# A helical minibinder against a MerR-family regulator

Burying a nonpolar side chain is usually favorable, while burying a charge without a partner is costly. A binder must reconcile the two on this target, a MerR-family DNA-binding transcriptional regulator from Deinococcus reticulitermitis, whose surface mixes nonpolar and charged residues. Every structure and binding effect here is computed, so however plausible, none is a measurement.

Target sequence: MEAQVGPEFLLGFHGGRPEALEAYREVPALPLGAFAACMGVPKTAVRHYTRLGLISYFKVGRRHLYPTFACMELARVTQLRRLGVGIAELKAQLAREQAHAVANLEALRAAGVDMAAQVPPAREELSRAMQTPPVQAAVQALTAERKDFYARRRAELEAQRDEAERRLHELRALEPGDPDASP

Starting binder, with three helices and 70 residues: SILKRAEKAMEHLRESGGDIDDLFEEAKEIVKHILSFIDDDDDDDDDDDDNEEKIEVLAYELVIYMLLFS

Co-folded model of the target and the binder:
Amino acid sequence: MEAQVGPEFLLGFHGGRPEALEAYREVPALPLGAFAACMGVPKTAVRHYTRLGLISYFKVGRRHLYPTFACMELARVTQLRRLGVGIAELKAQLAREQAHAVANLEALRAAGVDMAAQVPPAREELSRAMQTPPVQAAVQALTAERKDFYARRRAELEAQRDEAERRLHELRALEPGDPDASP
Amino acid sequence: SILKRAEKAMEHLRESGGDIDDLFEEAKEIVKHILSFIDDDDDDDDDDDDNEEKIEVLAYELVIYMLLFS
């Protein structure tokens, strides 16, 4: 039985070692229908995002199985799509955020927490590593990346609102029998 | 819904400075809910210990994802 790994993040999460991903073959994962129902997202959208490589999956035979952390990936995708972000920009932004996550993983490794190791780190080791300056700096860099993105998206939406308001004003001036009383 | 829980967990981590025990507990609840959507046989009543171990493993994985993306 061959499991196929979806997005490059899953490989990065395991240090780029494909054999580390074999452990996922025995972990519960959801088929497309159950995953879509669980997340409240149409199956067609989940299928679309899967083809685009935006969410992680295992392929067993012809079936796509979604690991539980894929719920976070789909949530992020859905969040950005709700803001009207087009697919091309969405892929670019997710790639930037993924690069920061990889940097965070490398900072964790430098702090003595190797997520690709055969034995998972203890919770206490993880907690200590999260308090180190390199890990804190990596987390802050991702936060800053998101802040920059939201600021640009806010400006775009405000411009669209202002343009719509200008067009409504022009329309009112053209409407018959209801002239603009407010020059 | 799972989307809102996931979003709240990420926000909590950013605001609290990463209280990992609280994050693990929230991740376990998310995992339990997700797993309830797996097609269960009617005779799965003898695997409670295996289910709890699987929940812990999946919760750990989810926490790591949250920490990498927080």

Each candidate is built from and compared with the template, the best design so far. Swaps always refer to the binder.

## The third helix and its neighbors

The binder's F69 rests against the target's F9, Q98 and A101, and its backbone hydrogen-bonds to R146. Swap in F69A and the binder ends up far weaker in the prediction. No reliable pose emerges, probably because a methyl group cannot fill the ring's space.

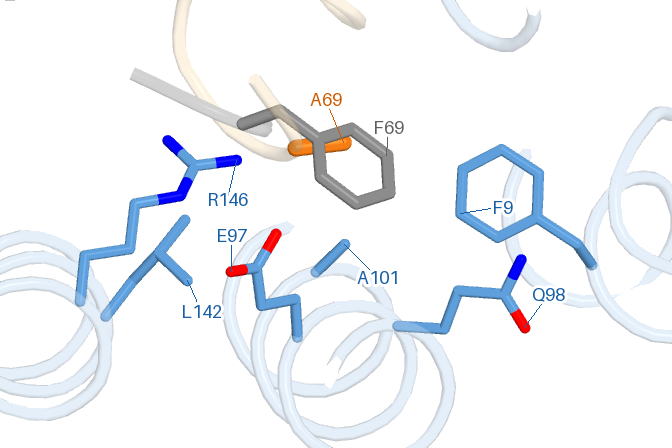
F69A near the target's F9, Q98 and A101, with the old side chain gray, the new one orange and target residues blue. Dashes in these pictures mark polar contacts in a single prediction; some don't hold up in repeat predictions, and the text doesn't count them.

The next candidate changes F37, which touches the target's A37 and C38, and K54, which lies on its P28. With F37N and K54R, the modelled binder holds the target much less firmly. Its placement is uncertain. An amide may suit the nonpolar patch poorly, but neither swap is tested alone.

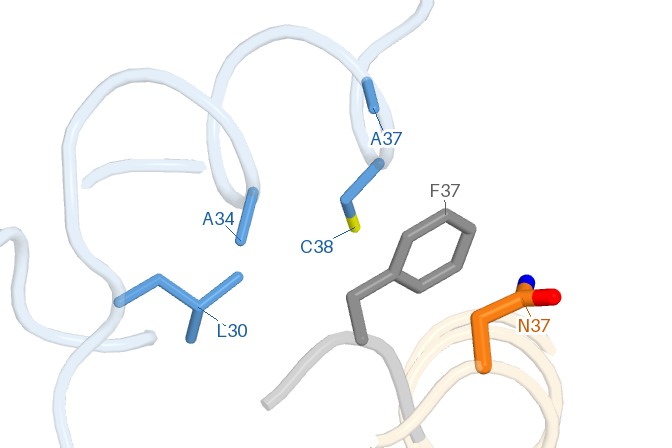
F37N overlaid on the earlier pose, near the target's A37 and C38.

I2L, where isoleucine meets the target's M39 and C71, is then paired with F69A. The pair likely makes a far poorer binder than the template. There is no dependable pose, and F69A alone could account for that.

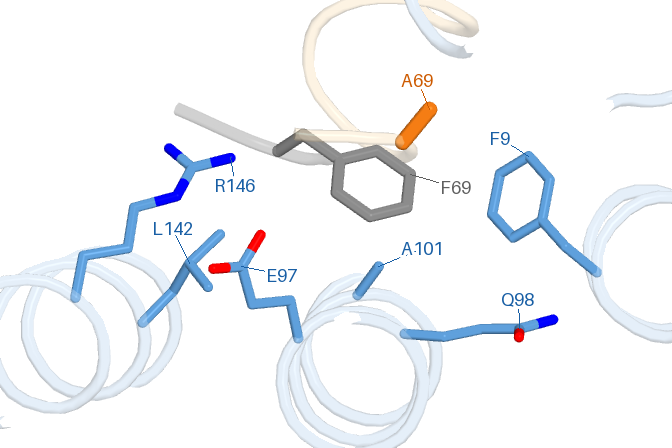
F69A overlaid on the earlier pose, near the target's F9, Q98 and A101.

M10I, I34F, L62N and S70T come together. The old M10 touches the target's M72, I34 its L30, C38, T68 and C71, and L62 its F69 and M72; S70 only grazes it. As long as all four are included, the binder is expected to underperform the template badly. It finds no settled position, perhaps because N62 puts an amide against nonpolar residues.

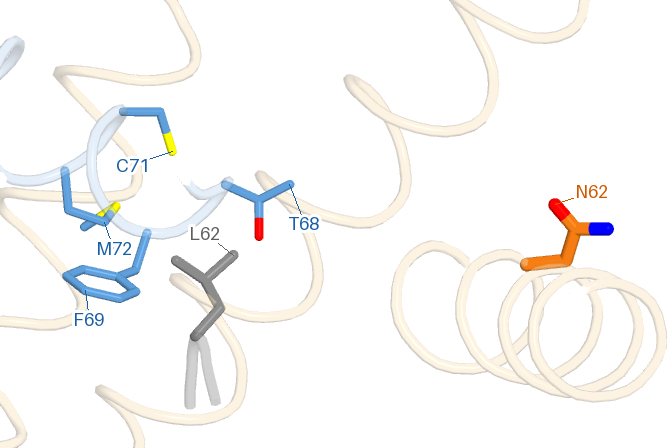
L62N overlaid on the earlier pose, near the target's F69 and M72.

L62E revisits that leucine alongside F24D, whose ring leans on the target's R123. Carrying both, the binder is predicted to attach far less firmly. The pose is again unresolved. Burying a carboxylate at 62 could be costly, though the lost ring may also matter.

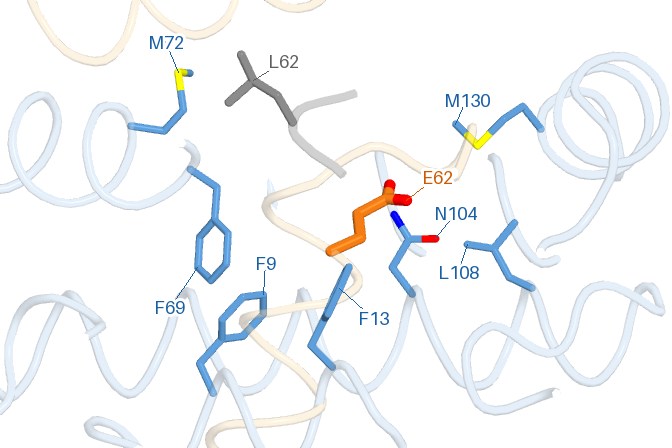
L62E overlaid on the earlier pose, near the target's F69 and M72.

## The target's P28 loop and M39 patch

The binder's I38 lies along the target's P28, A29 and L30. Swap in I38L and the predicted binder ends up stronger, becoming the template. Leucine keeps only the L30 contact, so the contacts do not explain the gain; its greater preference for helices might.

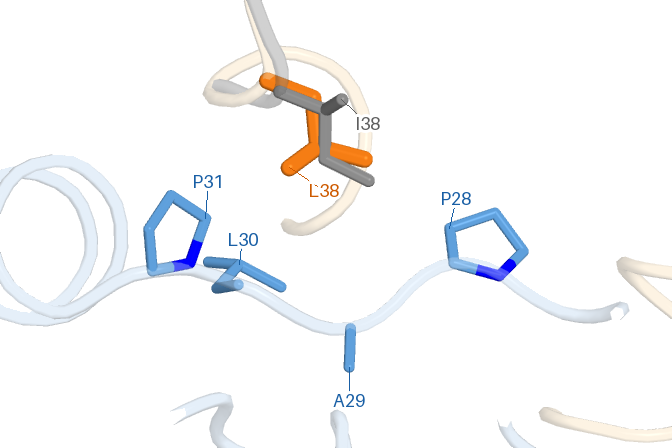
I38L beside the target's P28, A29 and L30.

I2M and S70F follow. In this template, I2 only brushes the target's C38, M39 and M72, and S70 its V139, T143 and R146. With both swaps, the binder holds the target more firmly in the model, and both are kept. M2 settles against the target's M39, C71 and M72, while F70 makes little contact. Methionine's flexible reach is a plausible cause, though not isolated.

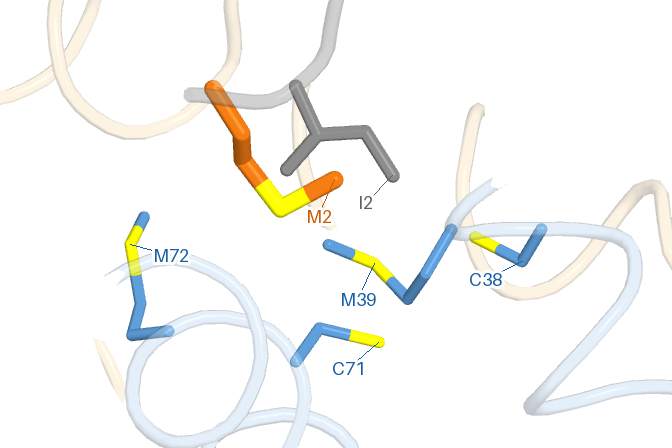
I2M among the target's C38, M39, C71 and M72.

## Around the target's L126 and N104

I20W, F24D, I64F and F70I form one candidate. The old I20, F24 and I64 all touch the target's L126, with I64 also reaching F13 and M115; F70 is peripheral. The result is likely a much poorer binder than the template. No credible pose remains. Larger rings may crowd the site, and F24D again removes nonpolar cover.

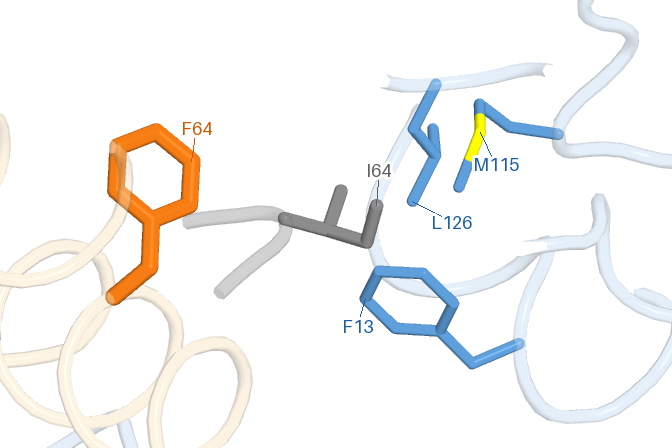
I64F overlaid on the earlier pose, near the target's F13, M115 and L126.

M2I, I20L, F37A and L68F alter residues touching, respectively, the target's M39 patch, R123 to S127, A37 and C38, and F9, N104 and L105. As long as these are included, the binder is predicted to underperform the template. The first three each give up some packing, while F68 leaves the target's F9 and L105 for L108, M130 and V139. Either thinner packing or the shifted ring could be responsible.

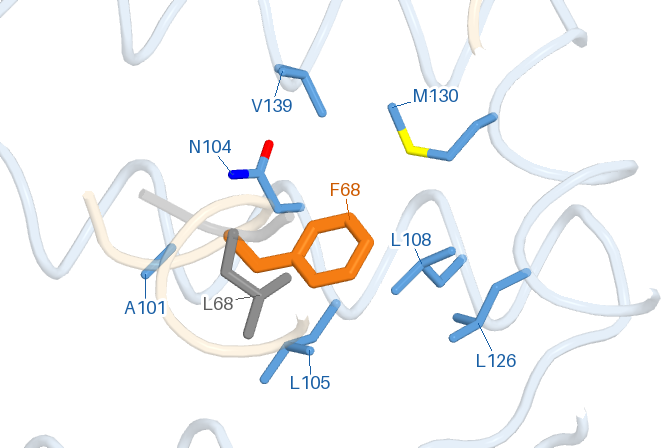
L68F among the target's N104, L105, L108, M130 and V139.

## Binder position 69 and the wider interface

K28E changes a lysine with no steady target contact, and F69R a ring now lying on the target's P7 and A101. Carrying the pair, the binder is expected to attach much less firmly. Without a trustworthy pose, the cause cannot be assigned to either swap.

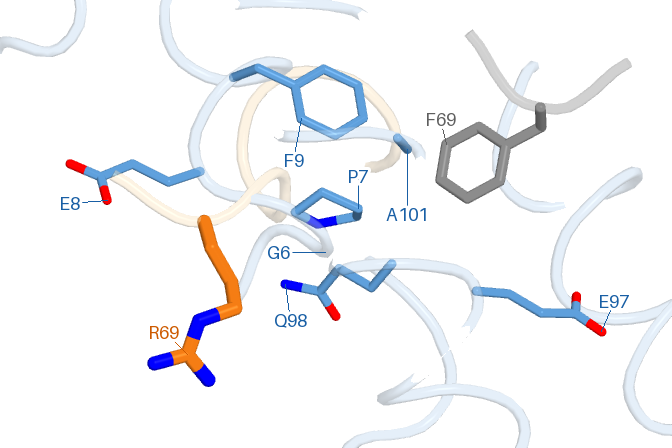
F69R overlaid on the earlier pose, near the target's P7 and A101.

F69R returns with R14Q, I34Y and K54M. Beforehand, R14 touches the target's V139, I34 its L30, C38, T68 and C71, and K54 its P28. Swap in all four and the binder ends up stronger by prediction, becoming the template.

Q14 hydrogen-bonds to the target's T143, and M54 stays on its P28. Y34 keeps nonpolar packing while hydrogen-bonding to the backbone of the target's L30 and Y66. R69 lies against the target's F9 and Q98 and forms a salt bridge with its E73. The binder's E7 also engages the target's R146 and Y150. Well-matched polar groups probably help, though no swap earns sole credit. Arginine is evidently tolerated at 69 here, so the previous loss may reflect K28E or the different surroundings.

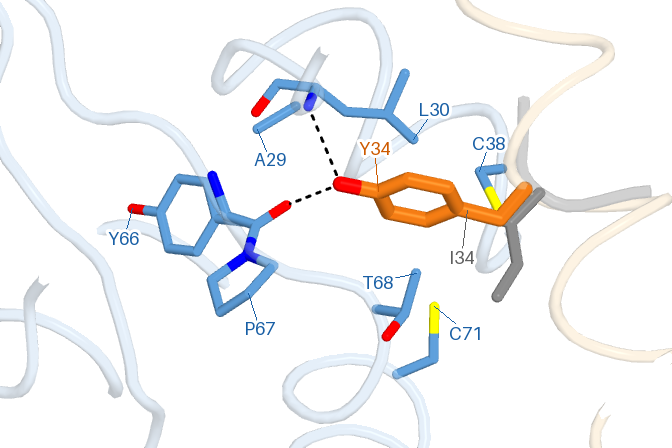
I34Y beside the target's L30, Y66, P67, T68 and C71.

Q14R and R69F reverse the swaps that reach the target's T143 and E73. With both, the modelled binder holds the target less firmly. Those polar links disappear, R14 sits near the target's like-charged R146, and the binder's E7 loses R146 and Y150. This suggests that Q14, R69 or both contribute.

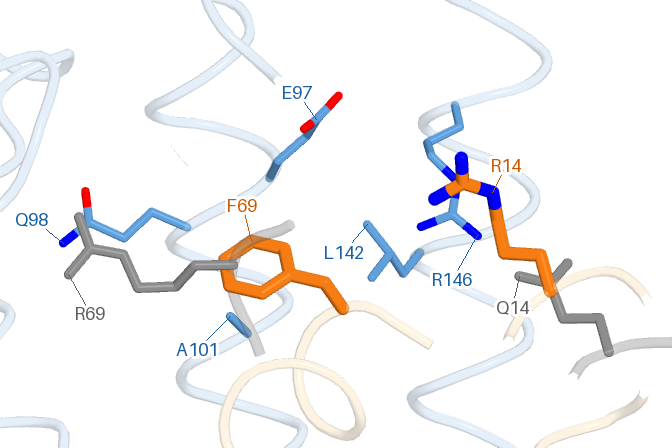
R69F and Q14R, with the old binder overlaid on the new pose and the target's Q98, A101 and R146 drawn.

## Nonpolar contacts across the helices

L68K replaces a leucine resting on the target's N104 and L105. This likely makes a far poorer binder than the template. No convincing pose appears, presumably because the charge enters a largely nonpolar pocket.

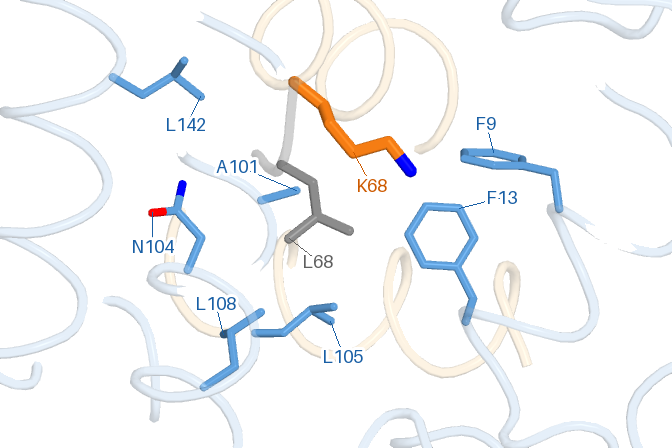
L68K overlaid on the earlier pose, near the target's N104 and L105.

Y60 touches the target's P121 and L126 and hydrogen-bonds to the P121 backbone. As long as Y60M is the only change, the binder is predicted to track the template closely, and tyrosine stays. Methionine loses the hydrogen bond but adds packing on the target's R123, which may compensate.

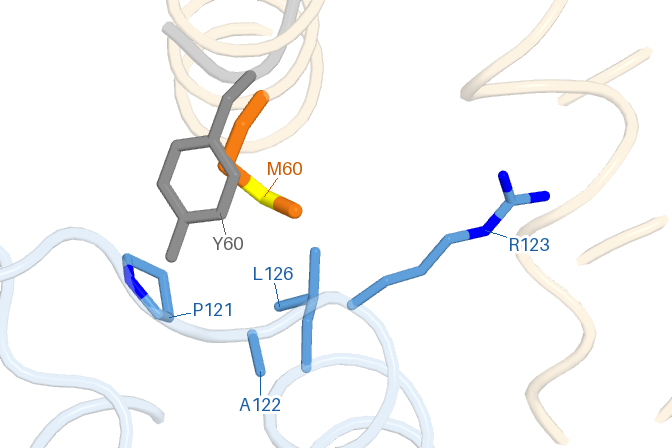
Y60M beside the target's P121, R123 and L126.

M10I changes a residue that now barely reaches the target's V139 and T143, while L68V shortens the leucine at its N104 and L105. Carrying both, the binder is expected to attach about as firmly, and the template stands. I10 remains marginal, while V68 keeps the leucine's partners and adds the target's A101. A smaller aliphatic group seems sufficient.

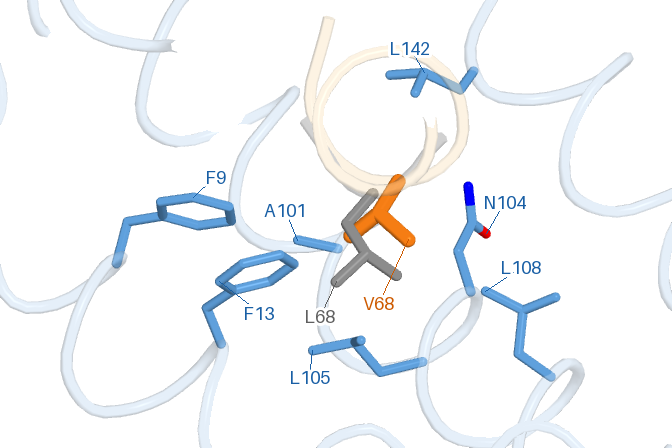
L68V among the target's A101, N104 and L105.

E11S, I30L, L38F and L58V come together. The old E11 pairs with the target's K147, I30 grazes its C71 and M72, L38 touches its P28 and L30, and L58 its V27 and T68. Swap in the set and the predicted binder ends up weaker, so none is kept. F38 adds the target's A29, V58 trades its V27 for P28, and L30 in the binder stays marginal. S11 loses the salt bridge, one possible cause.

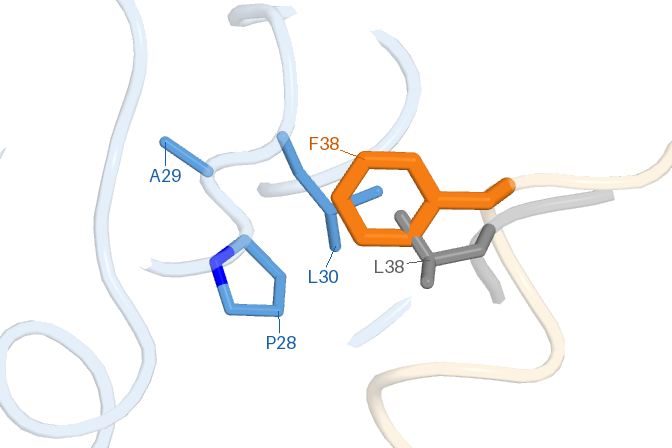
L38F beside the target's P28, A29 and L30.

## What the target asks of a binder

The best design carries I2M, R14Q, I34Y, I38L, K54M, F69R and S70F, and is predicted to bind far better than the start.

Final sequence: SMLKRAEKAMEHLQESGGDIDDLFEEAKEIVKHYLSFLDDDDDDDDDDDDNEEMIEVLAYELVIYMLLRF

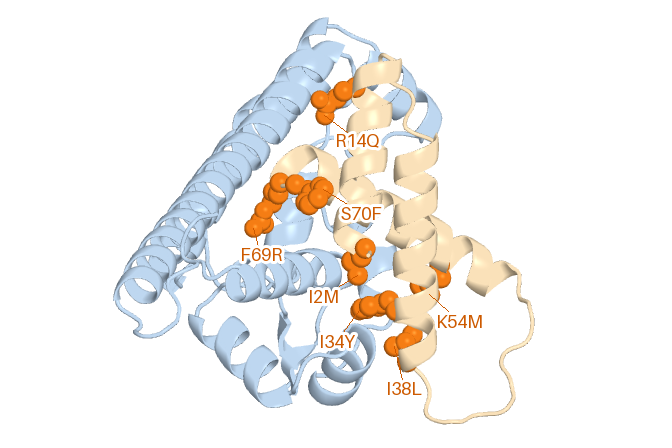
The whole final complex, with the target pale blue, the binder pale orange and side chains that differ from the start as orange spheres.

The predictions favor a nonpolar core: binder L62, Y65 and M66 over the target's F69 and M72, I20 and I64 at its L126, and leucine or valine at 68. They favor leucine at 38 and, on evidence from combined swaps, methionine at 2 and phenylalanine at 24 and 37. Position 60 accepts tyrosine or methionine.

Polar groups appear useful where they have partners: binder Y34 at the target's backbone, Q14 at its T143, R69 at its E73, and E7 and E11 at its R146 and K147. The predictions most directly disfavor alanine at 69 and lysine at 68. Less certainly, they argue against polar residues at 62, aspartate at 24 and a positive charge at 14.